User: The target is the ABM domain-containing protein from a Rhodospirillaceae bacterium, and the binder is an antibody Fv with a heavy chain (HC) and a light chain (LC), each numbered sequentially.
Target sequence: MTKEVSMLGKLIIKDGKTGLAAPLVSKLLDDVKTQGNAVRYEYFIAGNEVHLFEAYADSDGWERHVDRFLENYADEFLTIFEPNQMFAYGPVSQKLKEKIKDFGFTYFDKLGGV
Starting design, HC then LC: VH: EVQLVESGGGLIQPGGSLRLSCVVSGFTVSSNPMSWIRQAPGKGLEWVSVIYTIGMKFYADSVKGRFTISRDSSQNTLYLQMNSLRAEDTAVYYCARGDDEFDAWGQGTLVTVSS VL: DIQMTQSPSPLSASVGDRVTITCQASQDIIFLLNWYQQKPGKAPKLLIHDASTLQAGVPSRFSGSGSGTDFTFTISSLQPEDIATYYCQQARSRPYTFGGGTKVEIK

The two are predicted to dock like this:
């Protein structure tokens, strides 16, 4: 039985902000690497569309990243990216669901996987 | 054509409550970040609150805990619930499309908080 | 909070004059600076975003420049309909603060 949780965020780079995206992503990658909260933390881009994929060993790891994100990066992130859709996967704890209840996540239980 | 129309302002005593409405047409309120910005008489502009498309909400420190931003997608309307009003809340309140740049504005509604 | 300081205020000029308004941020805001026009009794109107990008439909006599902490808004040839108060606004971090405004009047 796995406690792994993950998410997909579909983002749009705001008009005129393309040059700011890579520096911000580099800061977030450095933070995640230093803190060790995430199993995967990846940004993918096609034109002005960005997909953010995150995976955590458990909800506690994700919660620690959420705390740091809100404290240190959220203002700049939302100046550069417009979140369009947010999906959460796996056994997200009720504590974490409450903390992120206003983030607009649609939650999916695991159907299967290897 | 884009229109934003605020209503619900008026004269209220300190400690009172008001709910402002902003009816939006020409775009969908839930598909855009939406903000409230206020202007005290003879003064400059002050950002008050924002609601993002995904439902995240933020408030200026001066109103946090007293004001609540919300929206109703079925009526294409943005709201500001203002509780525990103070004299310093006296202002014209504008609704605006945007979070960090405000590219469409309503005409504003006046809130006067006075004894 | 990032403080925004505008100058001059007020400003009187003649039709056809070049008008320059400056805006200074208390910390680096890169190019994340917007300019608004507010005519008497009306809502503000966004003219310029990201320091220098004109909104669609804004006359070319309006321009903006600058980066970091120092920004300039220019009306190349003042017209009667440009009587308004002009505000800068930083878009780097919440709370998104505005300058104190520059009231432009025609002699």
């Amino acid at each position: 039985m796995t406690k792994e949780v993950s998410m997909l965020g579909k983002l749009i780079i705001k008009d005129g902000k393309t040059g700011l995206a890579a520096p911000l992503v580099s800061k977030l990658l450095d933070d995640v690497k230093t803190q060790g909260n995430a199993v995967r933390y990846e940004y993918f881009i096609a034109g002005n569309e960005v997909h953010l994929f995150e995976a955590y060993a458990d909800s506690d790891g994700w919660e620690r990243h959420v705390d740091r994100f809100l404290e240190n990066y959220a203002d700049e992130f939302l100046t550069i990216f417009e979140p369009n859709q947010m999906f959460a996967y796996g056994p997200v704890s009720q504590k974490l669901k409450e903390k992120i209840k206003d983030f607009g996540f649609t939650y999916f239980d695991k159907l299967g996987g290897v | 054509e884009v229109q934003l129309v605020e209503s619900g302002g008026g004269l209220i005593q300190p400690g009172g409550s008001l709910r402002l409405s902003c009816v939006v047409s020409g775009f969908t309120v839930s598909s855009n970040p939406m903000s409230w910005i206020r202007q005290a008489p003879g003064k400059g502009l002050e950002w008050v609150s924002v609601i993002y498309t995904i439902g995240m909400k933020f408030y200026a420190d001066s109103v946090k805990g007293r004001f609540t931003i919300s929206r109703d997608s079925s009526q294409n309307t943005l709201y500001l619930q203002m509780n525990s009003l103070r004299a310093e809340d006296t202002a014209v309140y504008y609704c605006a499309r945007g979070d960090d740049e405000f590219d469409a504005w309503g005409q504003g509604t006046l809130v006067t908080v006075s004894s | 909070d990032i403080q925004m300081t505008q100058s001059p205020s007020p400003l009187s000029a003649s039709v056809g004059d070049r008008v320059t308004i400056t805006c200074q941020a208390s910390q680096d805001i890169i190019f994340l600076l917007n300019w608004y026009q507010q005519k008497p009794g009306k809502a503000p109107k966004l003219l310029i975003h990201d320091a220098s990008t004109l909104q669609a439909g804004v006359p070319s006599r309006f321009s903006g420049s600058g980066s970091g902490t120092d920004f300039t808004f220019t009306i190349s040839s003042l017209q009667p309909e440009d009587i308004a108060t002009y505000y800068c606004q930083q878009a780097r971090s919440r709370p998104y603060t505005f300058g104190g405004g520059t009231k432009v009047e025609i002699k």
Structures and binding effects alike are computed here; nothing was measured in a laboratory. The first candidate carries one mutation, HC Y52G, in CDR-H2. What does it do?

Expert: Y52G is predicted to be severely damaging, so the starting design remains the incumbent. HC Tyr52 packs its aromatic ring on the target's Leu78. Glycine has no side chain to replace it, and the modelled complex becomes too uncertain to place residue 52 at all. The likely reason is the lost hydrophobic contact.

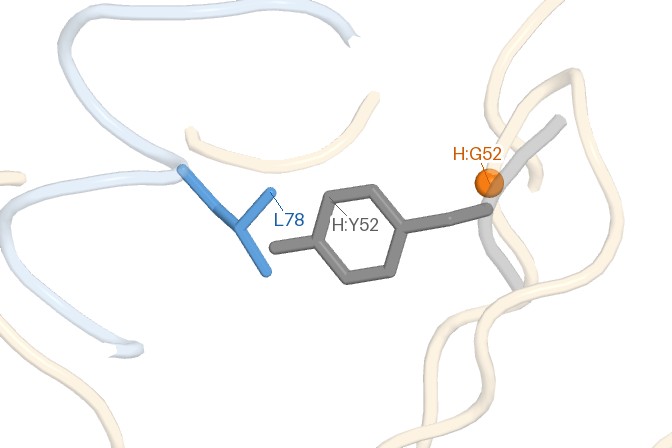
HC Y52G near the target's Leu78, with the old side chain in gray, the new one in orange and the target in blue. Dashes in these pictures mark polar contacts in a single prediction; only those that persist from model to model count as bonds in the text.

User: Next is HC D99S, in CDR-H3. Does the serine change much?

Expert: Very little: D99S is predicted to be tolerated, with binding about level with the incumbent, which stays. HC Asp99 forms a salt bridge with the target's Lys14. Ser99 is uncharged but still hydrogen-bonds to that lysine, while HC Glu101 gains a salt bridge with the target's Lys17. That new charge pairing may compensate for the one given up.

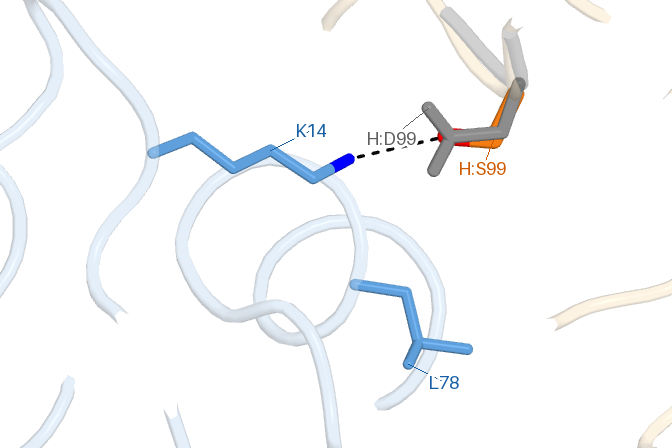
HC D99S, shown with the target's Lys14 and Leu78.

User: What about two HC mutations together, P33H in CDR-H1 and G55N in CDR-H2?

Expert: Predicted affinity barely moves with P33H and G55N, and the incumbent is kept. HC Pro33 packs on the target's Glu82; His33 keeps that packing and adds a hydrogen bond to the same residue. At position 55, glycine and asparagine alike make only marginal contact with the target's Asp102. Meanwhile HC Thr53 loses its hydrogen bond to the backbone of the target's Pro83, which may cancel the gain at Glu82.

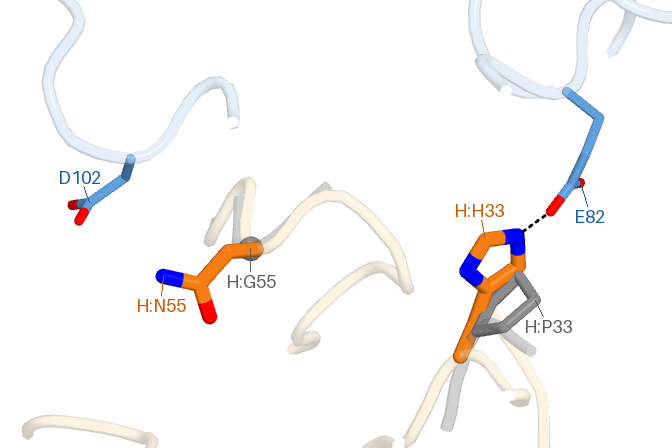
HC P33H and G55N, with the target's Glu82 and Asp102.

User: The next candidate pairs T53H with G55S, both in CDR-H2 of the HC. How does it fare?

Expert: T53H with G55S is expected to bind about as well as the incumbent, so neither is carried forward. HC Thr53 hydrogen-bonds to the backbone of the target's Pro83. His53 turns to Asn84 instead, packing on it and hydrogen-bonding to both its side chain and its backbone. Ser55 still only grazes Asp102. Elsewhere, LC Arg92 gains a salt bridge with the target's Glu76, but HC Ile54 loses its packing on Met86 and Phe103. The gains and losses seem to balance.

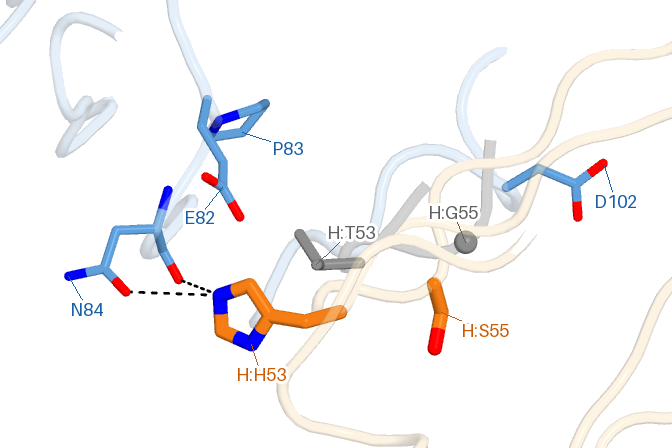
HC T53H and G55S, with the target's Glu82, Pro83, Asn84 and Asp102.

User: Now one mutation in each chain: HC D100N in CDR-H3 and LC Y96D in CDR-L3. What is the result?

Expert: Predicted binding is stronger with D100N and Y96D, and both are carried forward in a new incumbent. HC Asp100 has a salt bridge with the target's Lys14; Asn100 exchanges it for a hydrogen bond and also packs on Thr79. LC Tyr96 has only slight contact with Asp75 and Thr79, and Asp96 has no steady contact. LC Arg92 also gains a salt bridge with Glu76. The two mutations arrive together, so neither can be credited alone.

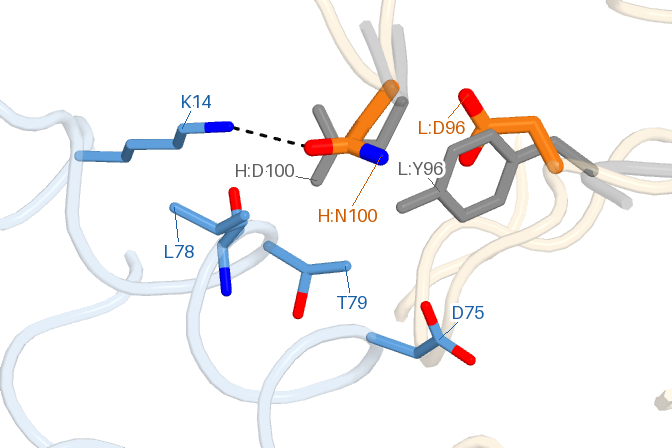
HC D100N and LC Y96D, with the target's Lys14, Asp75, Leu78 and Thr79.

User: From that incumbent, what happens with HC N100T and LC R94S?

Expert: The pair is predicted to diminish binding, and the incumbent stands. HC Asn100 hydrogen-bonds to the target's Lys14 and packs on Thr79, whereas Thr100 only brushes both. LC Arg94 packs on Asp75 and shares a backbone-to-backbone hydrogen bond with it; Ser94 keeps similar contacts there but carries no positive charge. The salt bridge between LC Arg92 and Glu76 disappears too. Weaker polar contact may explain the drop, though the two mutations aren't separated.

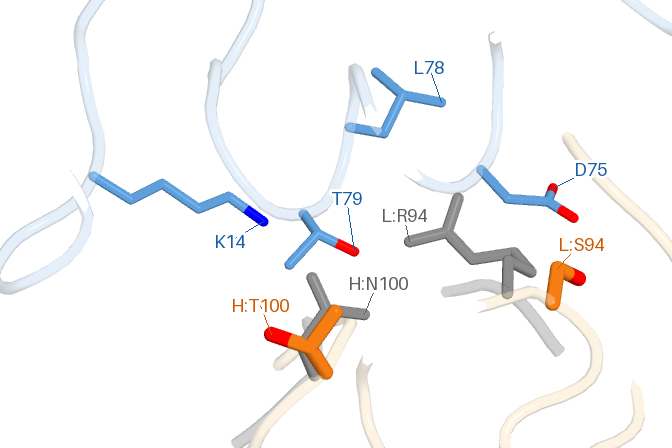
HC N100T and LC R94S, with the target's Lys14, Asp75, Leu78 and Thr79.

User: HC D99E and LC R94K both preserve charge. Are they interchangeable with the originals?

Expert: Not by this prediction: D99E with R94K is expected to be a far weaker binder, and the incumbent is retained. HC Asp99 pairs with the target's Lys14, and LC Arg94 contacts Asp75. In the new candidate neither Glu99 nor Lys94 can be placed reliably. Charge is conserved at both sites, so charge alone can't account for the result, and the pair doesn't show which mutation is at fault.

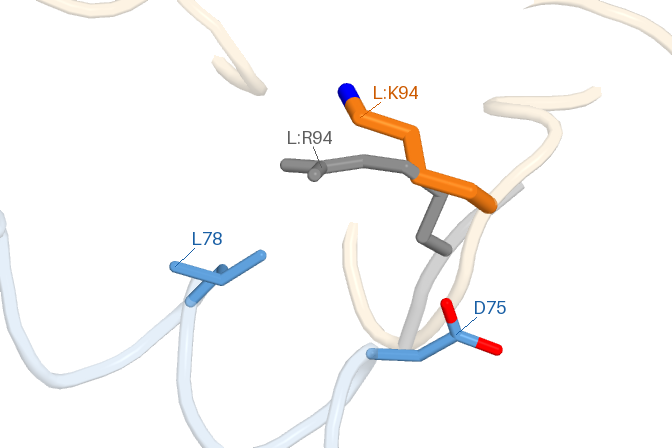
LC R94K, with the target's Asp75 and Leu78.

User: Staying in CDR-L3, what do LC R92H and S93K do together?

Expert: They are predicted to be tolerated without improving on the incumbent, which holds its place. LC Arg92 has a salt bridge with the target's Glu76, yet it also sits near the like-charged Lys27. His92 packs on Glu76 and keeps the backbone hydrogen bond to Thr79. Lys93 packs on Glu76 as well, where Ser93 makes only light contact. The new packing may offset the missing salt bridge.

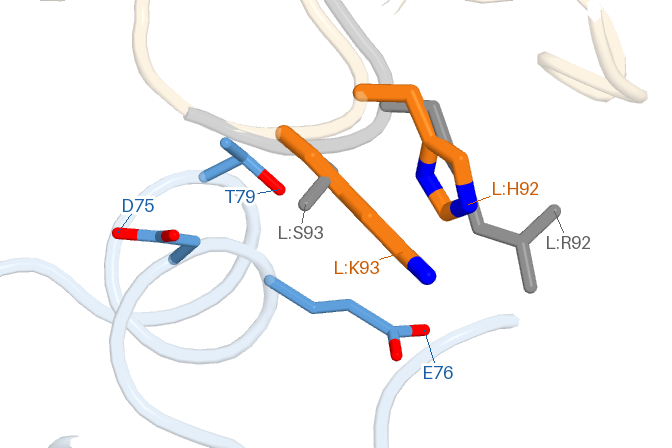
LC R92H and S93K, with the target's Asp75, Glu76 and Thr79.

User: How does HC I54P, in CDR-H2, fare alongside LC R92K?

Expert: I54P and R92K together are predicted to be advantageous, and both join the incumbent. HC Ile54 packs on the target's Pro83, Asn84 and Met86; Pro54 keeps all three and reaches Gln85. LC Lys92 gives up Arg92's salt bridge with Glu76 and its backbone hydrogen bond to Thr79, but LC Ala91 and Ser93 gain hydrogen bonds to Thr79 and Asp75. The wider packing of Pro54 may help, although this candidate can't isolate it from R92K.

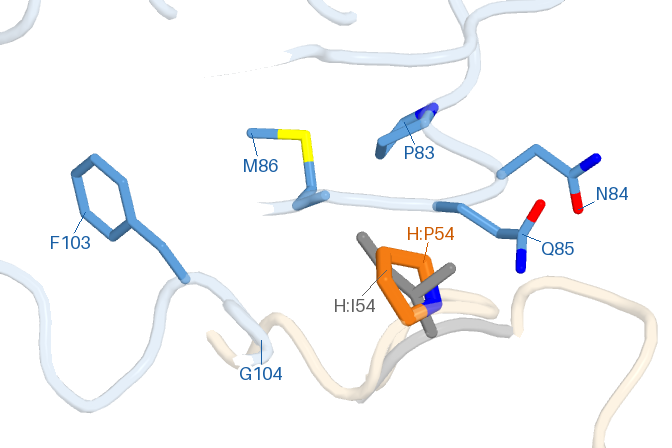
HC I54P, with the target's Pro83, Asn84, Gln85, Met86, Phe103 and Gly104.

User: The next candidate has HC F58D in CDR-H2 and HC N100F in CDR-H3. Does it gain or lose?

Expert: It loses: predicted affinity falls, and the incumbent is unchanged. HC Phe58 packs on the target's Leu78, but Asp58, small and charged, has no steady contact. Phe100 does pack on Leu78 and Thr79, at the cost of Asn100's hydrogen bond to Lys14. Placing a charge where an aromatic ring met a leucine is a plausible cause, though N100F may contribute.

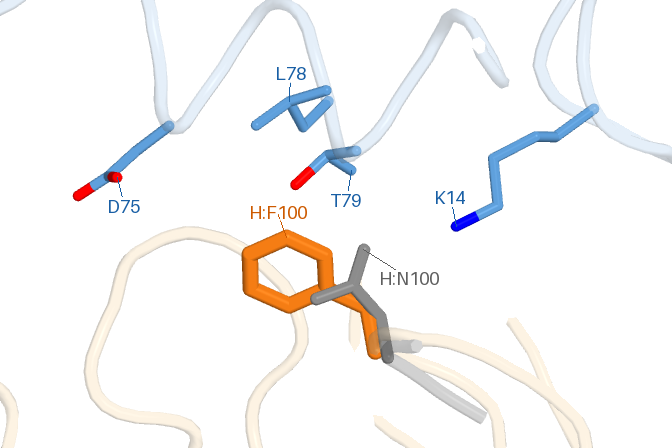
HC N100F, with the target's Lys14, Asp75, Leu78 and Thr79.

User: What if two CDR-H2 residues change to other hydrophobics, HC P54L and M56I?

Expert: P54L with M56I is predicted to be severely damaging, leaving the incumbent in place. HC Pro54 packs along the target's Pro83, Asn84, Gln85 and Met86, and HC Met56 on Leu78, Pro83 and Phe103. Neither replacement can be placed with any certainty. All four side chains are hydrophobic, so greasiness alone isn't enough here; shape may matter, but the pair doesn't reveal which position fails.

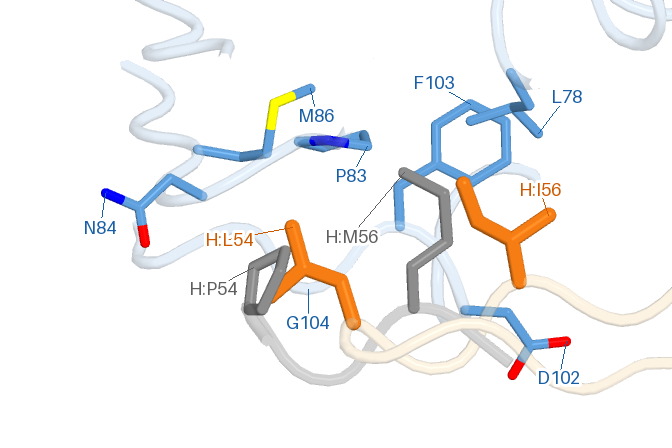
HC P54L and M56I, with the target's Leu78, Pro83, Asn84, Met86, Asp102, Phe103 and Gly104.

User: Back to HC position 52, this time as Y52R. Can a long, charged side chain serve there?

Expert: Y52R is expected to be a much weaker binder, and the incumbent remains. HC Tyr52 now packs on both Leu78 and Pro83 of the target, while Arg52 can't be placed reliably. Arginine has length but lacks an aromatic ring and carries a charge, which probably suits these hydrophobic neighbours poorly.

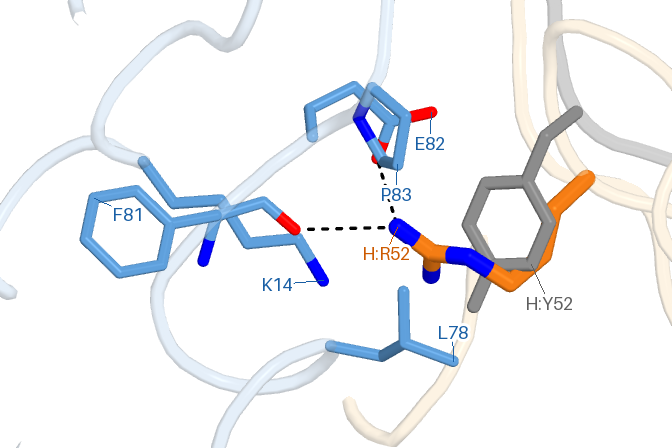
HC Y52R, with the target's Lys14, Leu78, Phe81, Glu82 and Pro83.

User: HC P54V changes position 54 alone. What follows?

Expert: Predicted binding is weaker with P54V, so proline stays in the incumbent. The contacts don't explain this well. Val54 still packs on the target's Pro83 and Met86, adds Phe103, and gains a backbone-to-backbone hydrogen bond with Gly104. It does lose Asn84 and Gln85, while HC Tyr52 no longer packs on Pro83.

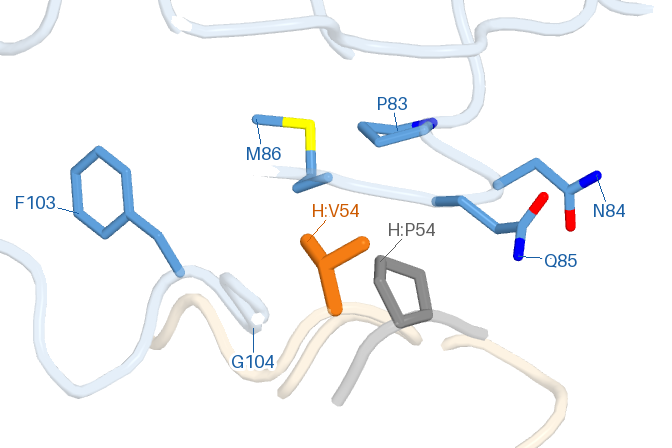
HC P54V, with the target's Pro83, Asn84, Gln85, Met86, Phe103 and Gly104.

User: Turning to CDR-L1, what does LC I30Y do by itself?

Expert: I30Y is predicted to boost binding, and it is carried forward as part of a new incumbent. LC Ile30 has no steady contact in the previous incumbent, whereas Tyr30 packs on the target's Leu20. A larger aromatic side chain plausibly supplies hydrophobic contact that isoleucine doesn't. Some hydrogen bonds in CDR-L3 shift at the same time, with LC Arg94 regaining its backbone pairing with Asp75.

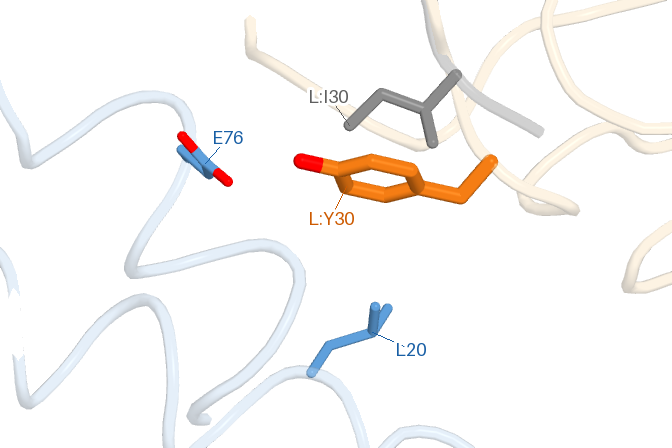
LC I30Y, with the target's Leu20 and Glu76.

User: Does HC Y52G behave differently when combined with T53V, its neighbour in CDR-H2?

Expert: The combination is again predicted to be severely damaging, and the incumbent stays. HC Tyr52 packs on the target's Leu78 and Pro83, and HC Thr53 lightly touches Glu82, Pro83 and Asn84. Neither Gly52 nor Val53 has a dependable position. Losing the tyrosine ring is the likelier cause, given the earlier Y52G result; T53V's own effect is unknown.

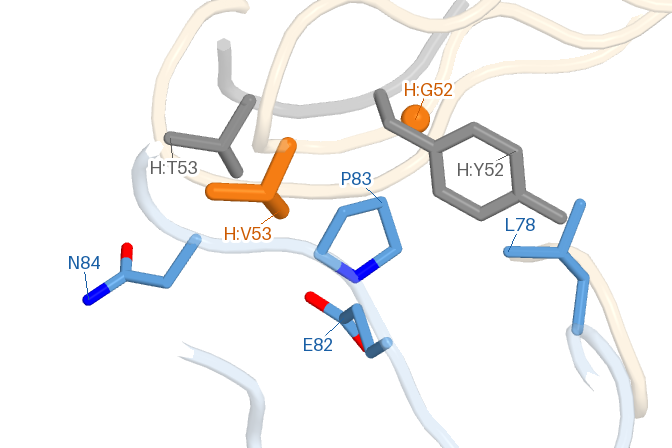
HC Y52G and T53V laid onto the earlier design's pose, with the target's Leu78, Glu82, Pro83 and Asn84.

User: HC M56W puts a large aromatic in CDR-H2. Is it an improvement?

Expert: No, M56W is predicted to diminish binding, and methionine is kept. HC Met56 packs on the target's Leu78, Pro83, Met86 and Phe103. Trp56 reaches Phe69 and gains a backbone-to-backbone hydrogen bond with Asp102, but loses Met86, and HC Asn100 stops packing on Thr79. Tryptophan's bulk may disturb the surrounding fit.

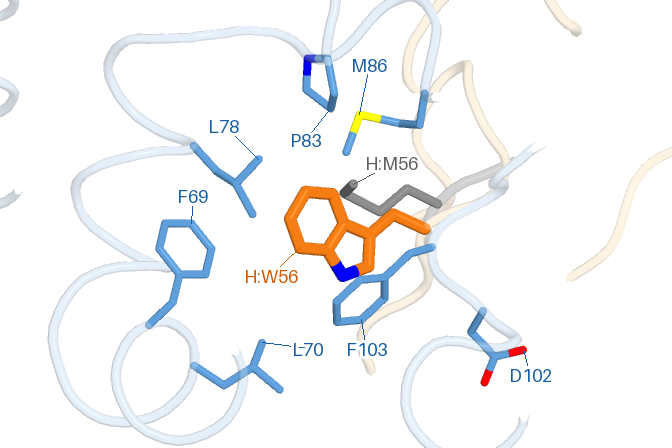
HC M56W, with the target's Phe69, Leu70, Leu78, Pro83, Met86, Asp102 and Phe103.

User: And HC P54V combined with N100T?

Expert: Predicted affinity falls sharply with P54V and N100T, and the incumbent is untouched. Val54 still packs on the target's Pro83, Asn84 and Met86, and adds Gln85. Thr100 keeps its packing on Thr79 but loses Asn100's hydrogen bond to Lys14, which may be part of the cause. The contacts don't account for so large a drop.

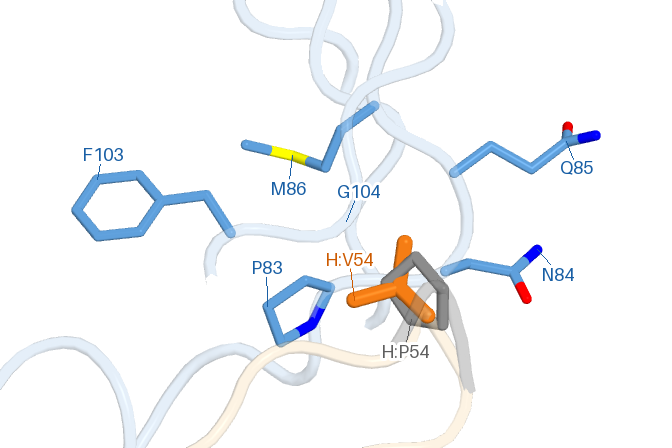
HC P54V, with the target's Pro83, Asn84, Gln85, Met86, Phe103 and Gly104.

User: Which design is the overall best?

Expert: It is the incumbent formed with I30Y. It carries HC I54P and D100N with LC I30Y, R92K and Y96D, and is predicted to bind far more strongly than the starting design.
Best design, HC then LC: VH: EVQLVESGGGLIQPGGSLRLSCVVSGFTVSSNPMSWIRQAPGKGLEWVSVIYTPGMKFYADSVKGRFTISRDSSQNTLYLQMNSLRAEDTAVYYCARGDNEFDAWGQGTLVTVSS VL: DIQMTQSPSPLSASVGDRVTITCQASQDIYFLLNWYQQKPGKAPKLLIHDASTLQAGVPSRFSGSGSGTDFTFTISSLQPEDIATYYCQQAKSRPDTFGGGTKVEIK

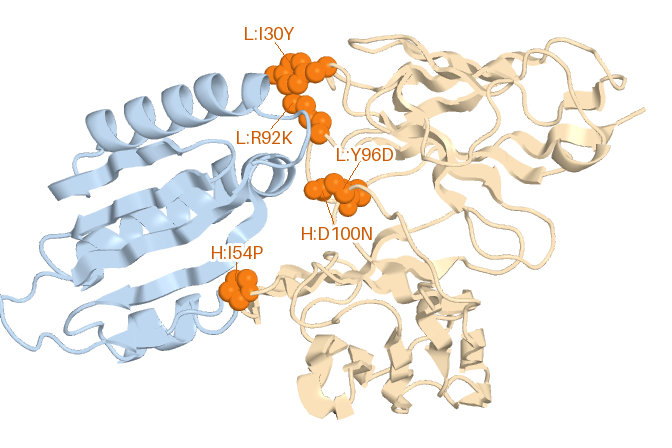
The whole final complex, with the target in pale blue, the binder in pale orange and the side chains that differ from the start as orange spheres.

User: What, then, does this target want from a binder?

Expert: The predictions favor a hydrophobic CDR-H2 against the target's Leu78, Pro83, Met86 and Phe103. HC position 52 wants its tyrosine ring: glycine and arginine each fail badly alone. Position 54 favors proline over valine, and position 56 favors methionine over tryptophan; leucine and isoleucine at those sites were tried only together, with a very poor result. Phe58 looks worth keeping on Leu78, though its aspartate replacement came with N100F.

In CDR-H3, a polar partner for the target's Lys14 seems useful. Asn100 is present in the best design, while threonine and phenylalanine there appear only in weaker-predicted pairs. Position 99 accepts serine about as well as aspartate, so a negative charge isn't strictly required; glutamate remains doubtful.

On the LC, an aromatic at position 30 suits Leu20, the clearest single gain. Phe31 and Leu32 also pack there and Asp50 pairs with Lys17, though none of these was varied. Arg94 beside Asp75 is a sensible residue to keep, but its replacements were never tested alone. Position 92 looks more flexible, with lysine in the best design and histidine tolerated alongside S93K.

Above all, avoid removing the ring at HC 52, and don't assume that similar chemistry or additional contacts will mean stronger predicted binding.